Q: A lone tyrosine sits among the helices and loops of this site on a DUF1617 family protein. The binder is a 71-residue minibinder.

Target: MIKLQNKELKDVAVFLKKLPLNGKKSVHRMRIVKVLEEQNKKLGEEELELLKEYVETNEKGEFVHESGNLKFKGDVKEFKKQQEDLYNEYFVLDDTNLESALKTLEEVVNDYNKELSEKDAEAHFTLVEAFENEGE

Starting binder: SAREALREEVEDMLNSPLVEKLFVKALEEDNDEEFLEIFKLFTKDDELEEKVSPKEIVEVIKEVVREELKQ

This is the structural model for those sequences.
Amino acid sequence: MIKLQNKELKDVAVFLKKLPLNGKKSVHRMRIVKVLEEQNKKLGEEELELLKEYVETNEKGEFVHESGNLKFKGDVKEFKKQQEDLYNEYFVLDDTNLESALKTLEEVVNDYNKELSEKDAEAHFTLVEAFENEGE
Amino acid sequence: SAREALREEVEDMLNSPLVEKLFVKALEEDNDEEFLEIFKLFTKDDELEEKVSPKEIVEVIKEVVREELKQ
Repeated sequence: MIKLQNKELKDVAVFLKKLPLNGKKSVHRMRIVKVLEEQNKKLGEEELELLKEYVETNEKGEFVHESGNLKFKGDVKEFKKQQEDLYNEYFVLDDTNLESALKTLEEVVNDYNKELSEKDAEAHFTLVEAFENEGE
Repeated sequence: SAREALREEVEDMLNSPLVEKLFVKALEEDNDEEFLEIFKLFTKDDELEEKVSPKEIVEVIKEVVREELKQ
């Protein structure tokens, strides 16, 4: 079982999708990518619901604007703090159905030895650390 | 540079699926004012607006969003 912060999910998924893998490794990598993308979608939905608590909505659920800006009915600073807290929370990959895919991914990540862009290097390091801290 | 810092901030903002959706909608509607509204609401770096013009902020956001859509 590994865990990632919600703010890391997109860059990790993008990095994993770019890996030139075939056969079983490609299938296993894509299972993990899909799980990360599904969680990212849930985050967007939760973030939207959070914003609705702070911004005025009309009867159709659309955001109300005042002079070209969102009409806040609550504290903008409180919204930003809760949004930050949401993205600092951990997403845990502990599904038994992912066990073999995570084992494959650990091998791929730990054996990776090609040059990485700055963003991909950060995503790779995040994954290495996640596997080193597995079970914590 | 201020432009590089702006680009990094926008890339970080796009880690949020909500922000990405809002920027994509603004791009599809060709609505420059909406880009700036979203940026002002979600930015963590309040000082960037003092260092970079609103026009350049919108240009960088569009550039980064278009790159994201190509991936």

How do they meet?

A: Binder helix 2 lies against the target's helical surface, helix 3 reaches the loop around target Leu70, and helices 1 and 4 contact target Lys10. All structures and binding effects here are computed estimates that only experiments could confirm. Each trial modifies the incumbent, the best design so far.

Q: What do p.Glu28Lys in binder helix 2 and p.Asp46Glu in a loop do together?

A: Neither original residue keeps hold of the target, and the pair is predicted to be neutral. Lys28 stays clear, while the longer Glu46 only grazes target Lys80. The starting design remains the incumbent.

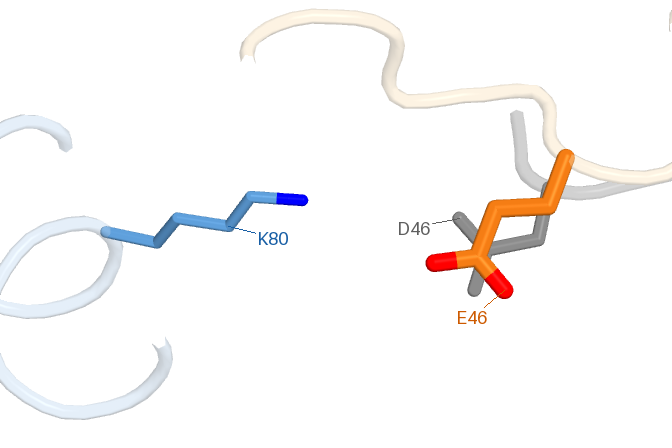
The p.Asp46Glu mutation, with the old side chain gray, the new one orange and target Lys80 blue. Only one of the repeated predictions is pictured each time, with dashes for its possible hydrogen bonds; the discussion ignores those that don't recur across predictions.

Q: Binder Ser16, in the loop before helix 2, hydrogen-bonds to target Glu47. What about p.Ser16Gln?

A: It is predicted to be strongly beneficial and is carried forward. Gln16 hydrogen-bonds to target Gln83 instead and rests against that tyrosine, Tyr87. Its extra length probably brings these partners within reach. Nearby, binder Asn15 gains a hydrogen bond to target Asp11, while binder Pro17 and Lys21 settle against target Leu43 and Gly44, respectively.

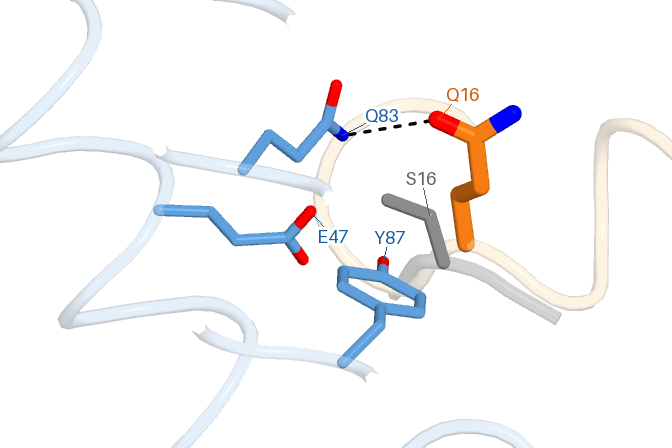
The p.Ser16Gln mutation with target Glu47, Gln83 and Tyr87.

Q: How does p.Leu18Lys with p.Glu68Gln fare?

A: Leu18, in helix 2, nestles against target Glu47, Leu48 and Leu51, with a backbone hydrogen bond to Glu47. Glu68, in helix 4, forms a salt bridge with target Lys10. Replacing both is predicted to be strongly deleterious, and the binder can no longer be placed reliably. A charge among leucines and a lost salt bridge are both plausible costs, which this trial cannot separate.

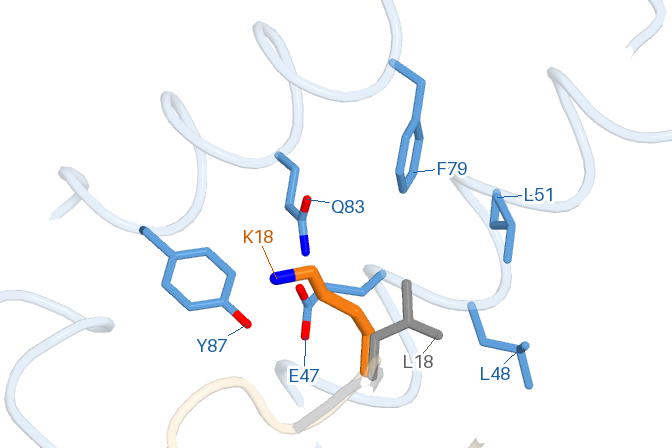
The p.Leu18Lys mutation laid onto the earlier pose, with target residues including Glu47, Leu48 and Leu51.

Q: And p.Glu33Arg, in helix 3?

A: Glu33 has no stable partner, and reversing its charge is predicted to be neutral. Arg33 brushes target Gly68, while binder Glu37 shifts from target Leu70 toward Gly68 and the Asn69 backbone, apparently an even trade.

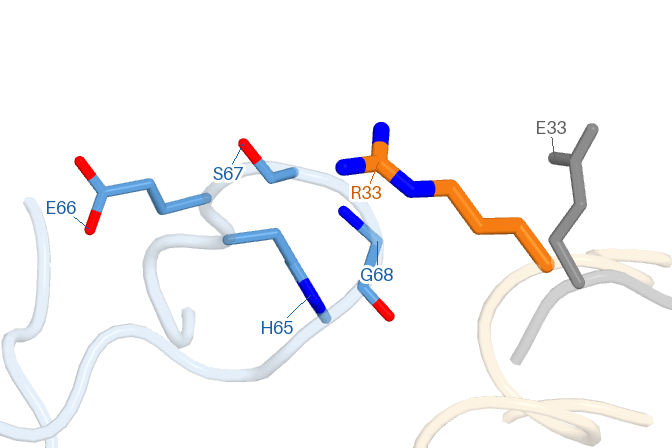
The p.Glu33Arg mutation with target His65, Glu66, Ser67 and Gly68.

Q: What happens with p.Lys40Asn, further along that helix?

A: Lys40 makes no lasting contact with the target. The mutation is predicted to be neutral, probably because asparagine makes none either.

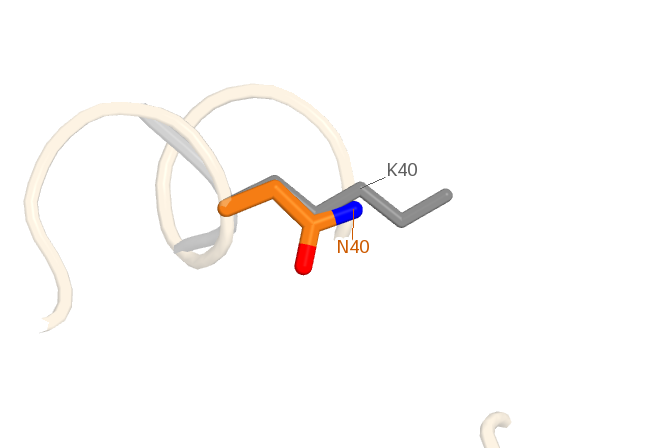
The p.Lys40Asn mutation, with no target residue close enough to draw.

Q: Glu11, in binder helix 1, skims target Lys119. What does p.Glu11Ile do?

A: The predicted effect is neutral. Isoleucine skims the same lysine, suggesting there is little surface here for a hydrophobic side chain to bury.

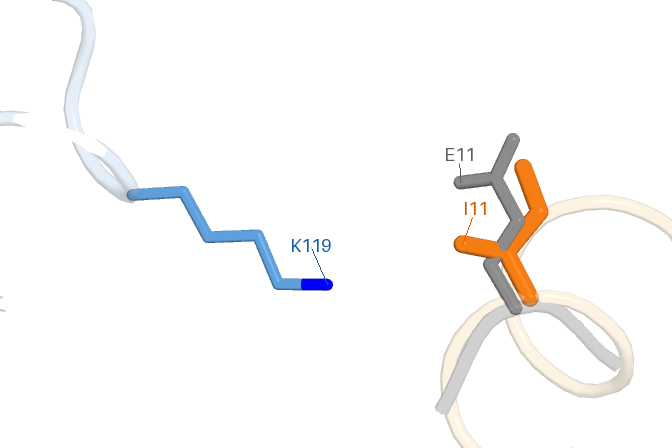
The p.Glu11Ile mutation with target Lys119.

Q: And p.Glu11Arg, replacing that same glancing glutamate?

A: This too is predicted to be neutral. Arg11 finds no steady partner. Binder Asn15 loses its bond to target Asp11, and binder Glu37 exchanges target Leu70 for Gly68, so those contacts seem to matter little.

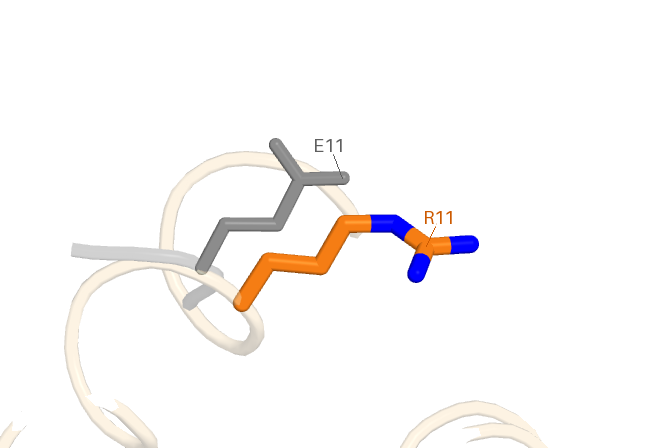
The p.Glu11Arg mutation, with no target residue in drawing range.

Q: What about p.Leu18Arg alone, where leucine meets target Glu47, Leu48 and Leu51?

A: It is predicted to be strongly deleterious, with no trustworthy bound arrangement. Here position 18 is isolated as the cause. The target's leucines probably need a compact nonpolar partner, and neighboring Glu47 apparently cannot compensate for burying a long, charged one.

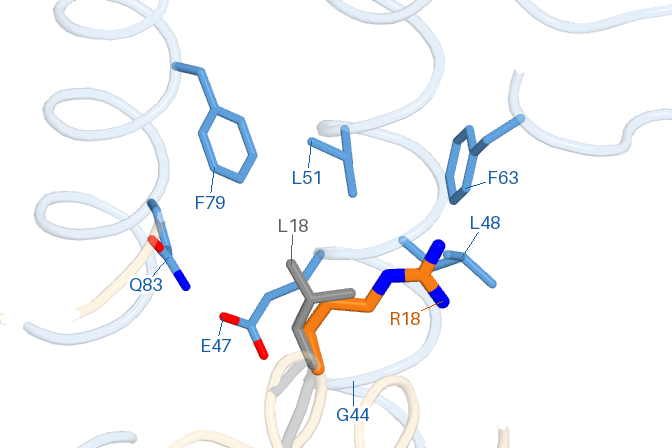
The p.Leu18Arg mutation laid onto the earlier pose, with target residues including Glu47, Leu48, Leu51 and Phe79.

Q: How about p.Phe42Val with p.Glu68Asp?

A: Phe42, in helix 3, leans on target Phe79, and Glu68 pairs with target Lys10. Shortening both is predicted to be strongly deleterious and leaves the binding geometry uncertain. Valine may leave a gap beside the target's ring, and aspartate may fall short of the lysine. Either could be responsible.

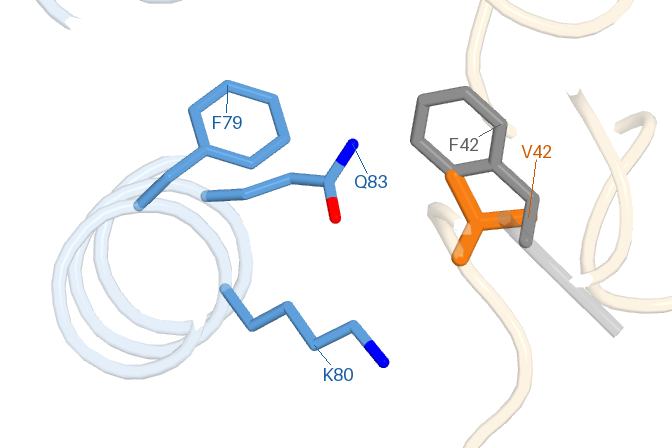
The p.Phe42Val mutation with target Phe79, Lys80 and Gln83.

Q: And p.Leu6Ala with p.Glu37Ala?

A: Leu6, in helix 1, has no regular target contact. Glu37, in helix 3, lies against target Asn69 and Leu70 and hydrogen-bonds to His65 and the Leu70 backbone. The pair is predicted to be strongly beneficial, and both join Gln16 in the incumbent.

Ala6 stays off the interface, while Ala37 keeps the packing without the hydrogen bonds. Binder Glu33 now meets target His65, and binder Asn15 releases target Asp11. Alanine may fit the loop without the cost of stripping water from a charge, and it also favors helices, but neither mutation can be credited alone.

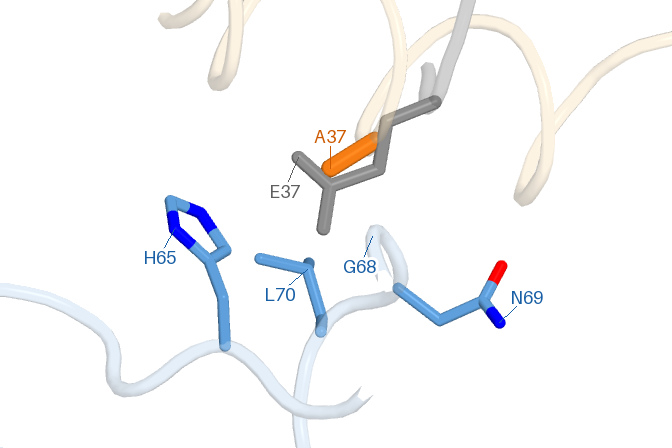
The p.Glu37Ala mutation with target His65, Gly68, Asn69 and Leu70.

Q: With binder Glu33 now against target His65, what does p.Glu33Arg do?

A: Again it is predicted to be neutral. Arginine rests on the same histidine, so this contact seems indifferent to charge.

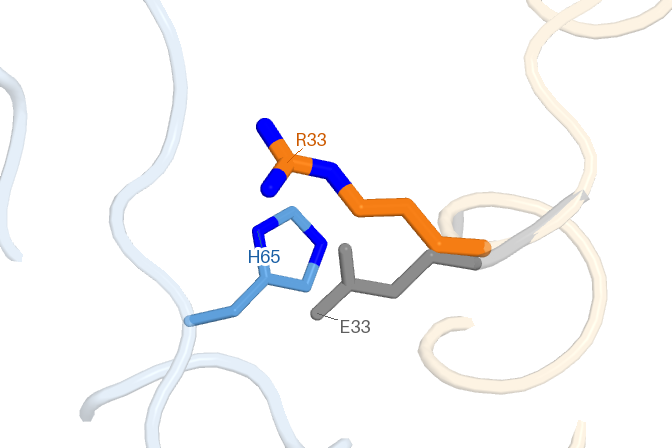
The p.Glu33Arg mutation with target His65.

Q: What of p.Val24Thr in helix 2, with p.Lys44Asp in the loop after helix 3?

A: Neither original residue engages the target, and the combination is predicted to be neutral. The replacements stay unengaged, which likely explains it.

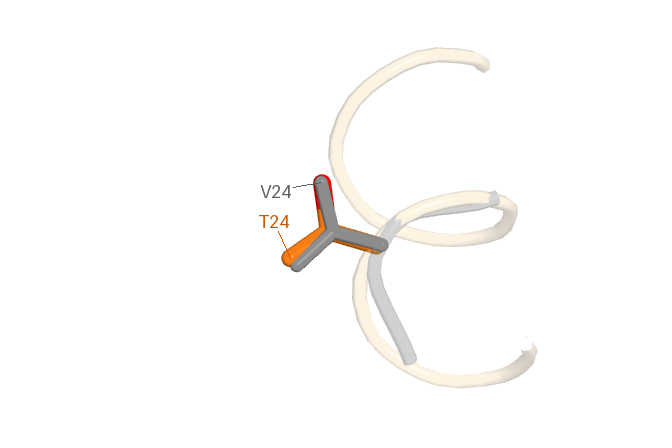
The p.Val24Thr mutation, with no target residue near enough to show.

Q: And p.Val24Thr by itself?

A: Exchanging this noncontacting valine is predicted to be neutral. Threonine is similar in shape and also finds no partner.

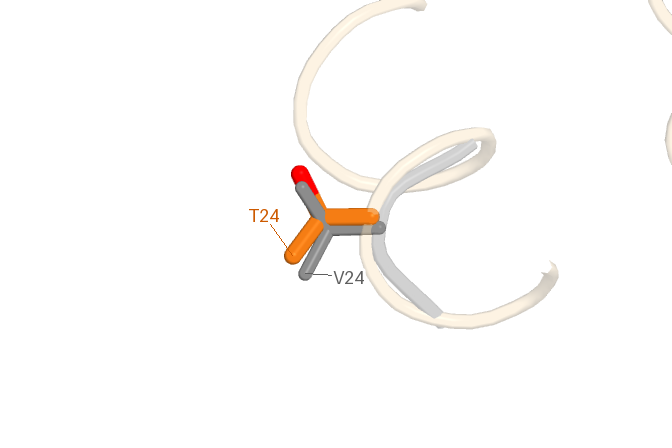
The p.Val24Thr mutation, with no target residue within range.

Q: How do p.Ala37Glu and p.Leu41Gly, both in helix 3, fare?

A: Ala37 touches target Asn69 and Leu70. Leu41 sits against target Phe72, and its backbone hydrogen-bonds to target Lys80. Together the mutations are predicted to be strongly deleterious. Glu37 bonds to target His65 and touches Gly68, Gly41 scarcely reaches Lys80, and binder Phe42 parts from target Phe79. Glycine removes a hydrophobic contact and may loosen the helix, though restoring glutamate may also undo the earlier gain.

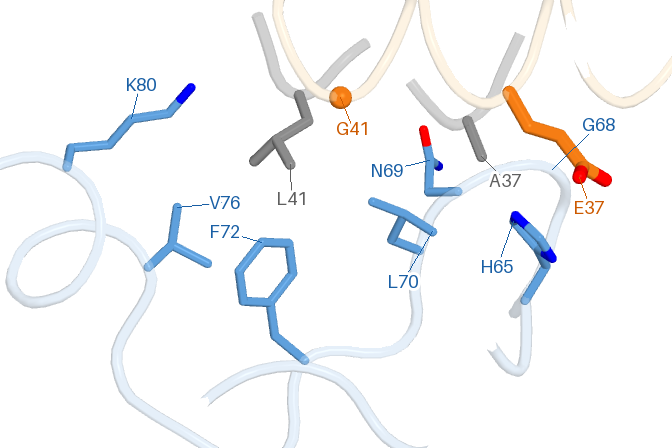
The p.Ala37Glu and p.Leu41Gly mutations, with target residues including His65, Leu70, Phe72 and Lys80.

Q: What does p.Lys44Asp do alone?

A: Lys44 has no settled target contact, and the swap is predicted to be neutral. Aspartate has none either, so charge here appears unimportant.

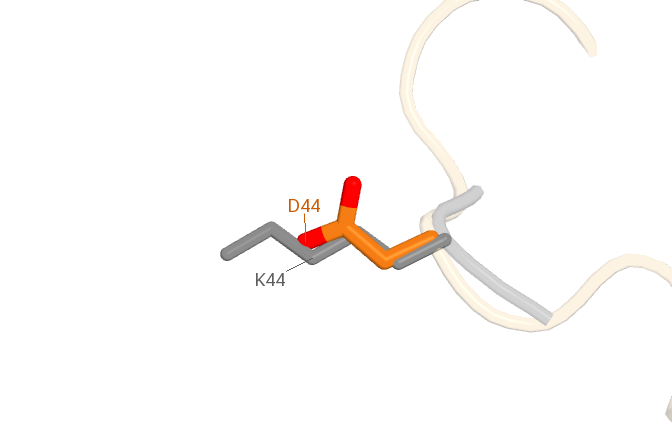
The p.Lys44Asp mutation, with no target residue close enough to draw.

Q: And p.Ala37Thr with p.Phe42Gln?

A: Ala37 meets target Asn69 and Leu70, and Phe42 meets target Phe79. This pair is predicted to be deleterious. Thr37 keeps alanine's contacts and adds target His65 and a hydrogen bond to the Gly68 backbone, while binder Lys40 also bonds to that loop. Gln42 leaves Phe79 and bonds to target Gln83, which loses its bond to binder Gln16. The new polar contacts seemingly fail to repay these losses, though the blame cannot be assigned to one mutation.

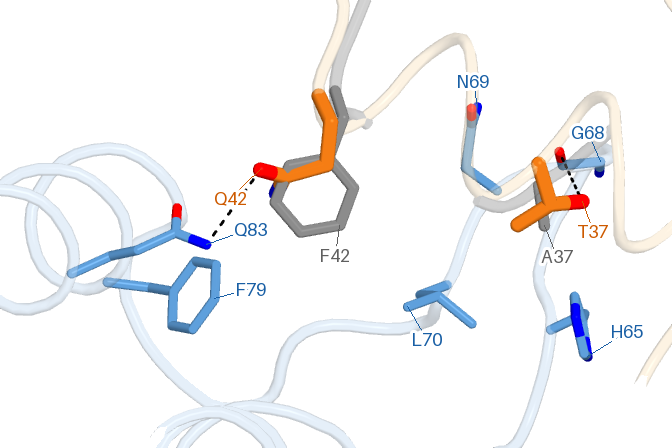
The p.Ala37Thr and p.Phe42Gln mutations, with target residues including His65, Gly68, Phe79 and Gln83.

Q: What about p.Arg7Lys, in helix 1?

A: Arg7 lacks a consistent target partner, and the change is predicted to be neutral. Lysine keeps the charge and likewise stays out of the interface.

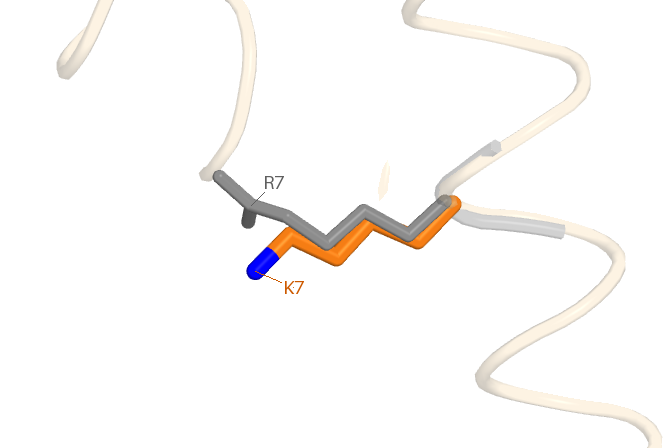
The p.Arg7Lys mutation, with no target residue in drawing range.

Q: How does p.Glu11Arg behave in this incumbent?

A: Glu11 now has no persistent contact, and the predicted result is neutral. Arginine gains none, consistent with a peripheral position.

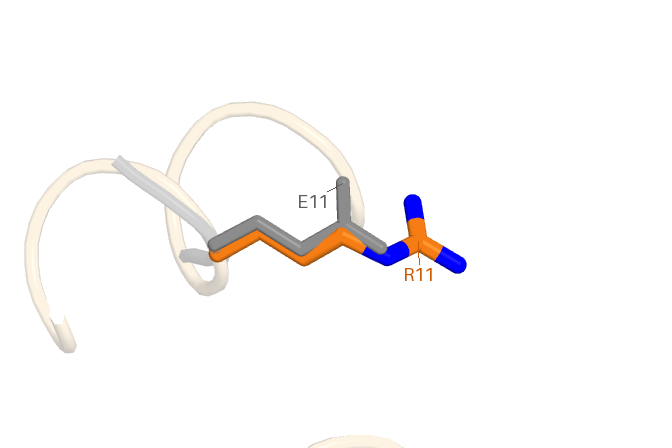
The p.Glu11Arg mutation, with no target residue near enough to show.

Q: Binder Lys40 now brushes target Ser67, Gly68 and Asn69. What does p.Lys40Asn do here?

A: It is predicted to be neutral. Asn40 hydrogen-bonds to target Asn69, but that bond may be worth little more than the bonds to water it replaces.

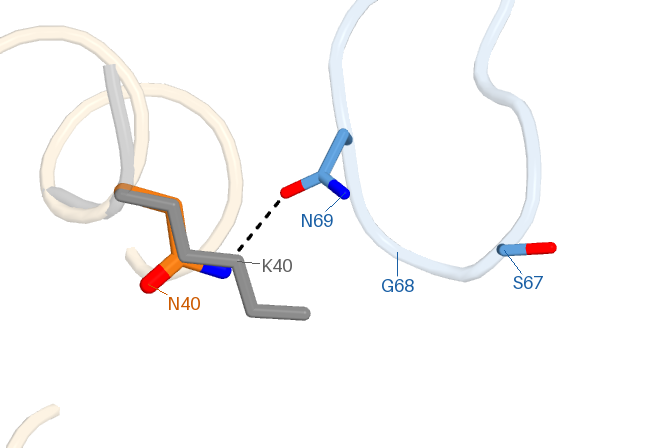
The p.Lys40Asn mutation with target Ser67, Gly68 and Asn69.

Q: Which design is best overall?

A: The one carrying p.Leu6Ala, p.Ser16Gln and p.Glu37Ala. It is predicted to be far better than the start, with a confidently modelled interface.

Final binder: SAREAAREEVEDMLNQPLVEKLFVKALEEDNDEEFLAIFKLFTKDDELEEKVSPKEIVEVIKEVVREELKQ

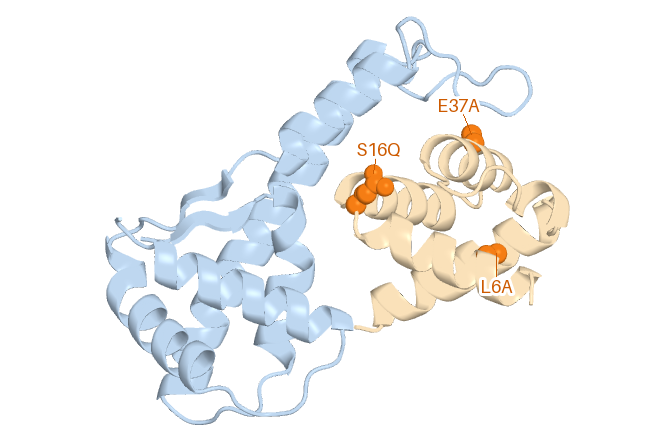
The final complex, with the target pale blue, the binder pale orange and side chains that differ from the start as orange spheres.

Q: So what does this target want from a binder?

A: The predictions favor a hydrophobic center, with binder Leu18 against target Leu48 and Leu51, binder Leu41 against target Phe72, and binder Phe42 against target Phe79. Beside it, they favor glutamine at 16, reaching target Gln83 and Tyr87, and a small alanine at 37 facing the target loop. Binder Glu68 seems worth keeping for its salt bridge to target Lys10. The evidence is cleanest at 16 and 18, since the others change only in pairs.

Binder positions 7, 11, 24, 28, 33, 40, 44 and 46 tolerate the substitutions tried without predicted gain. The predictions argue against positive charge at 18 and, more tentatively, against shrinking 41 or 42 or trading hydrophobic packing for extra hydrogen bonds.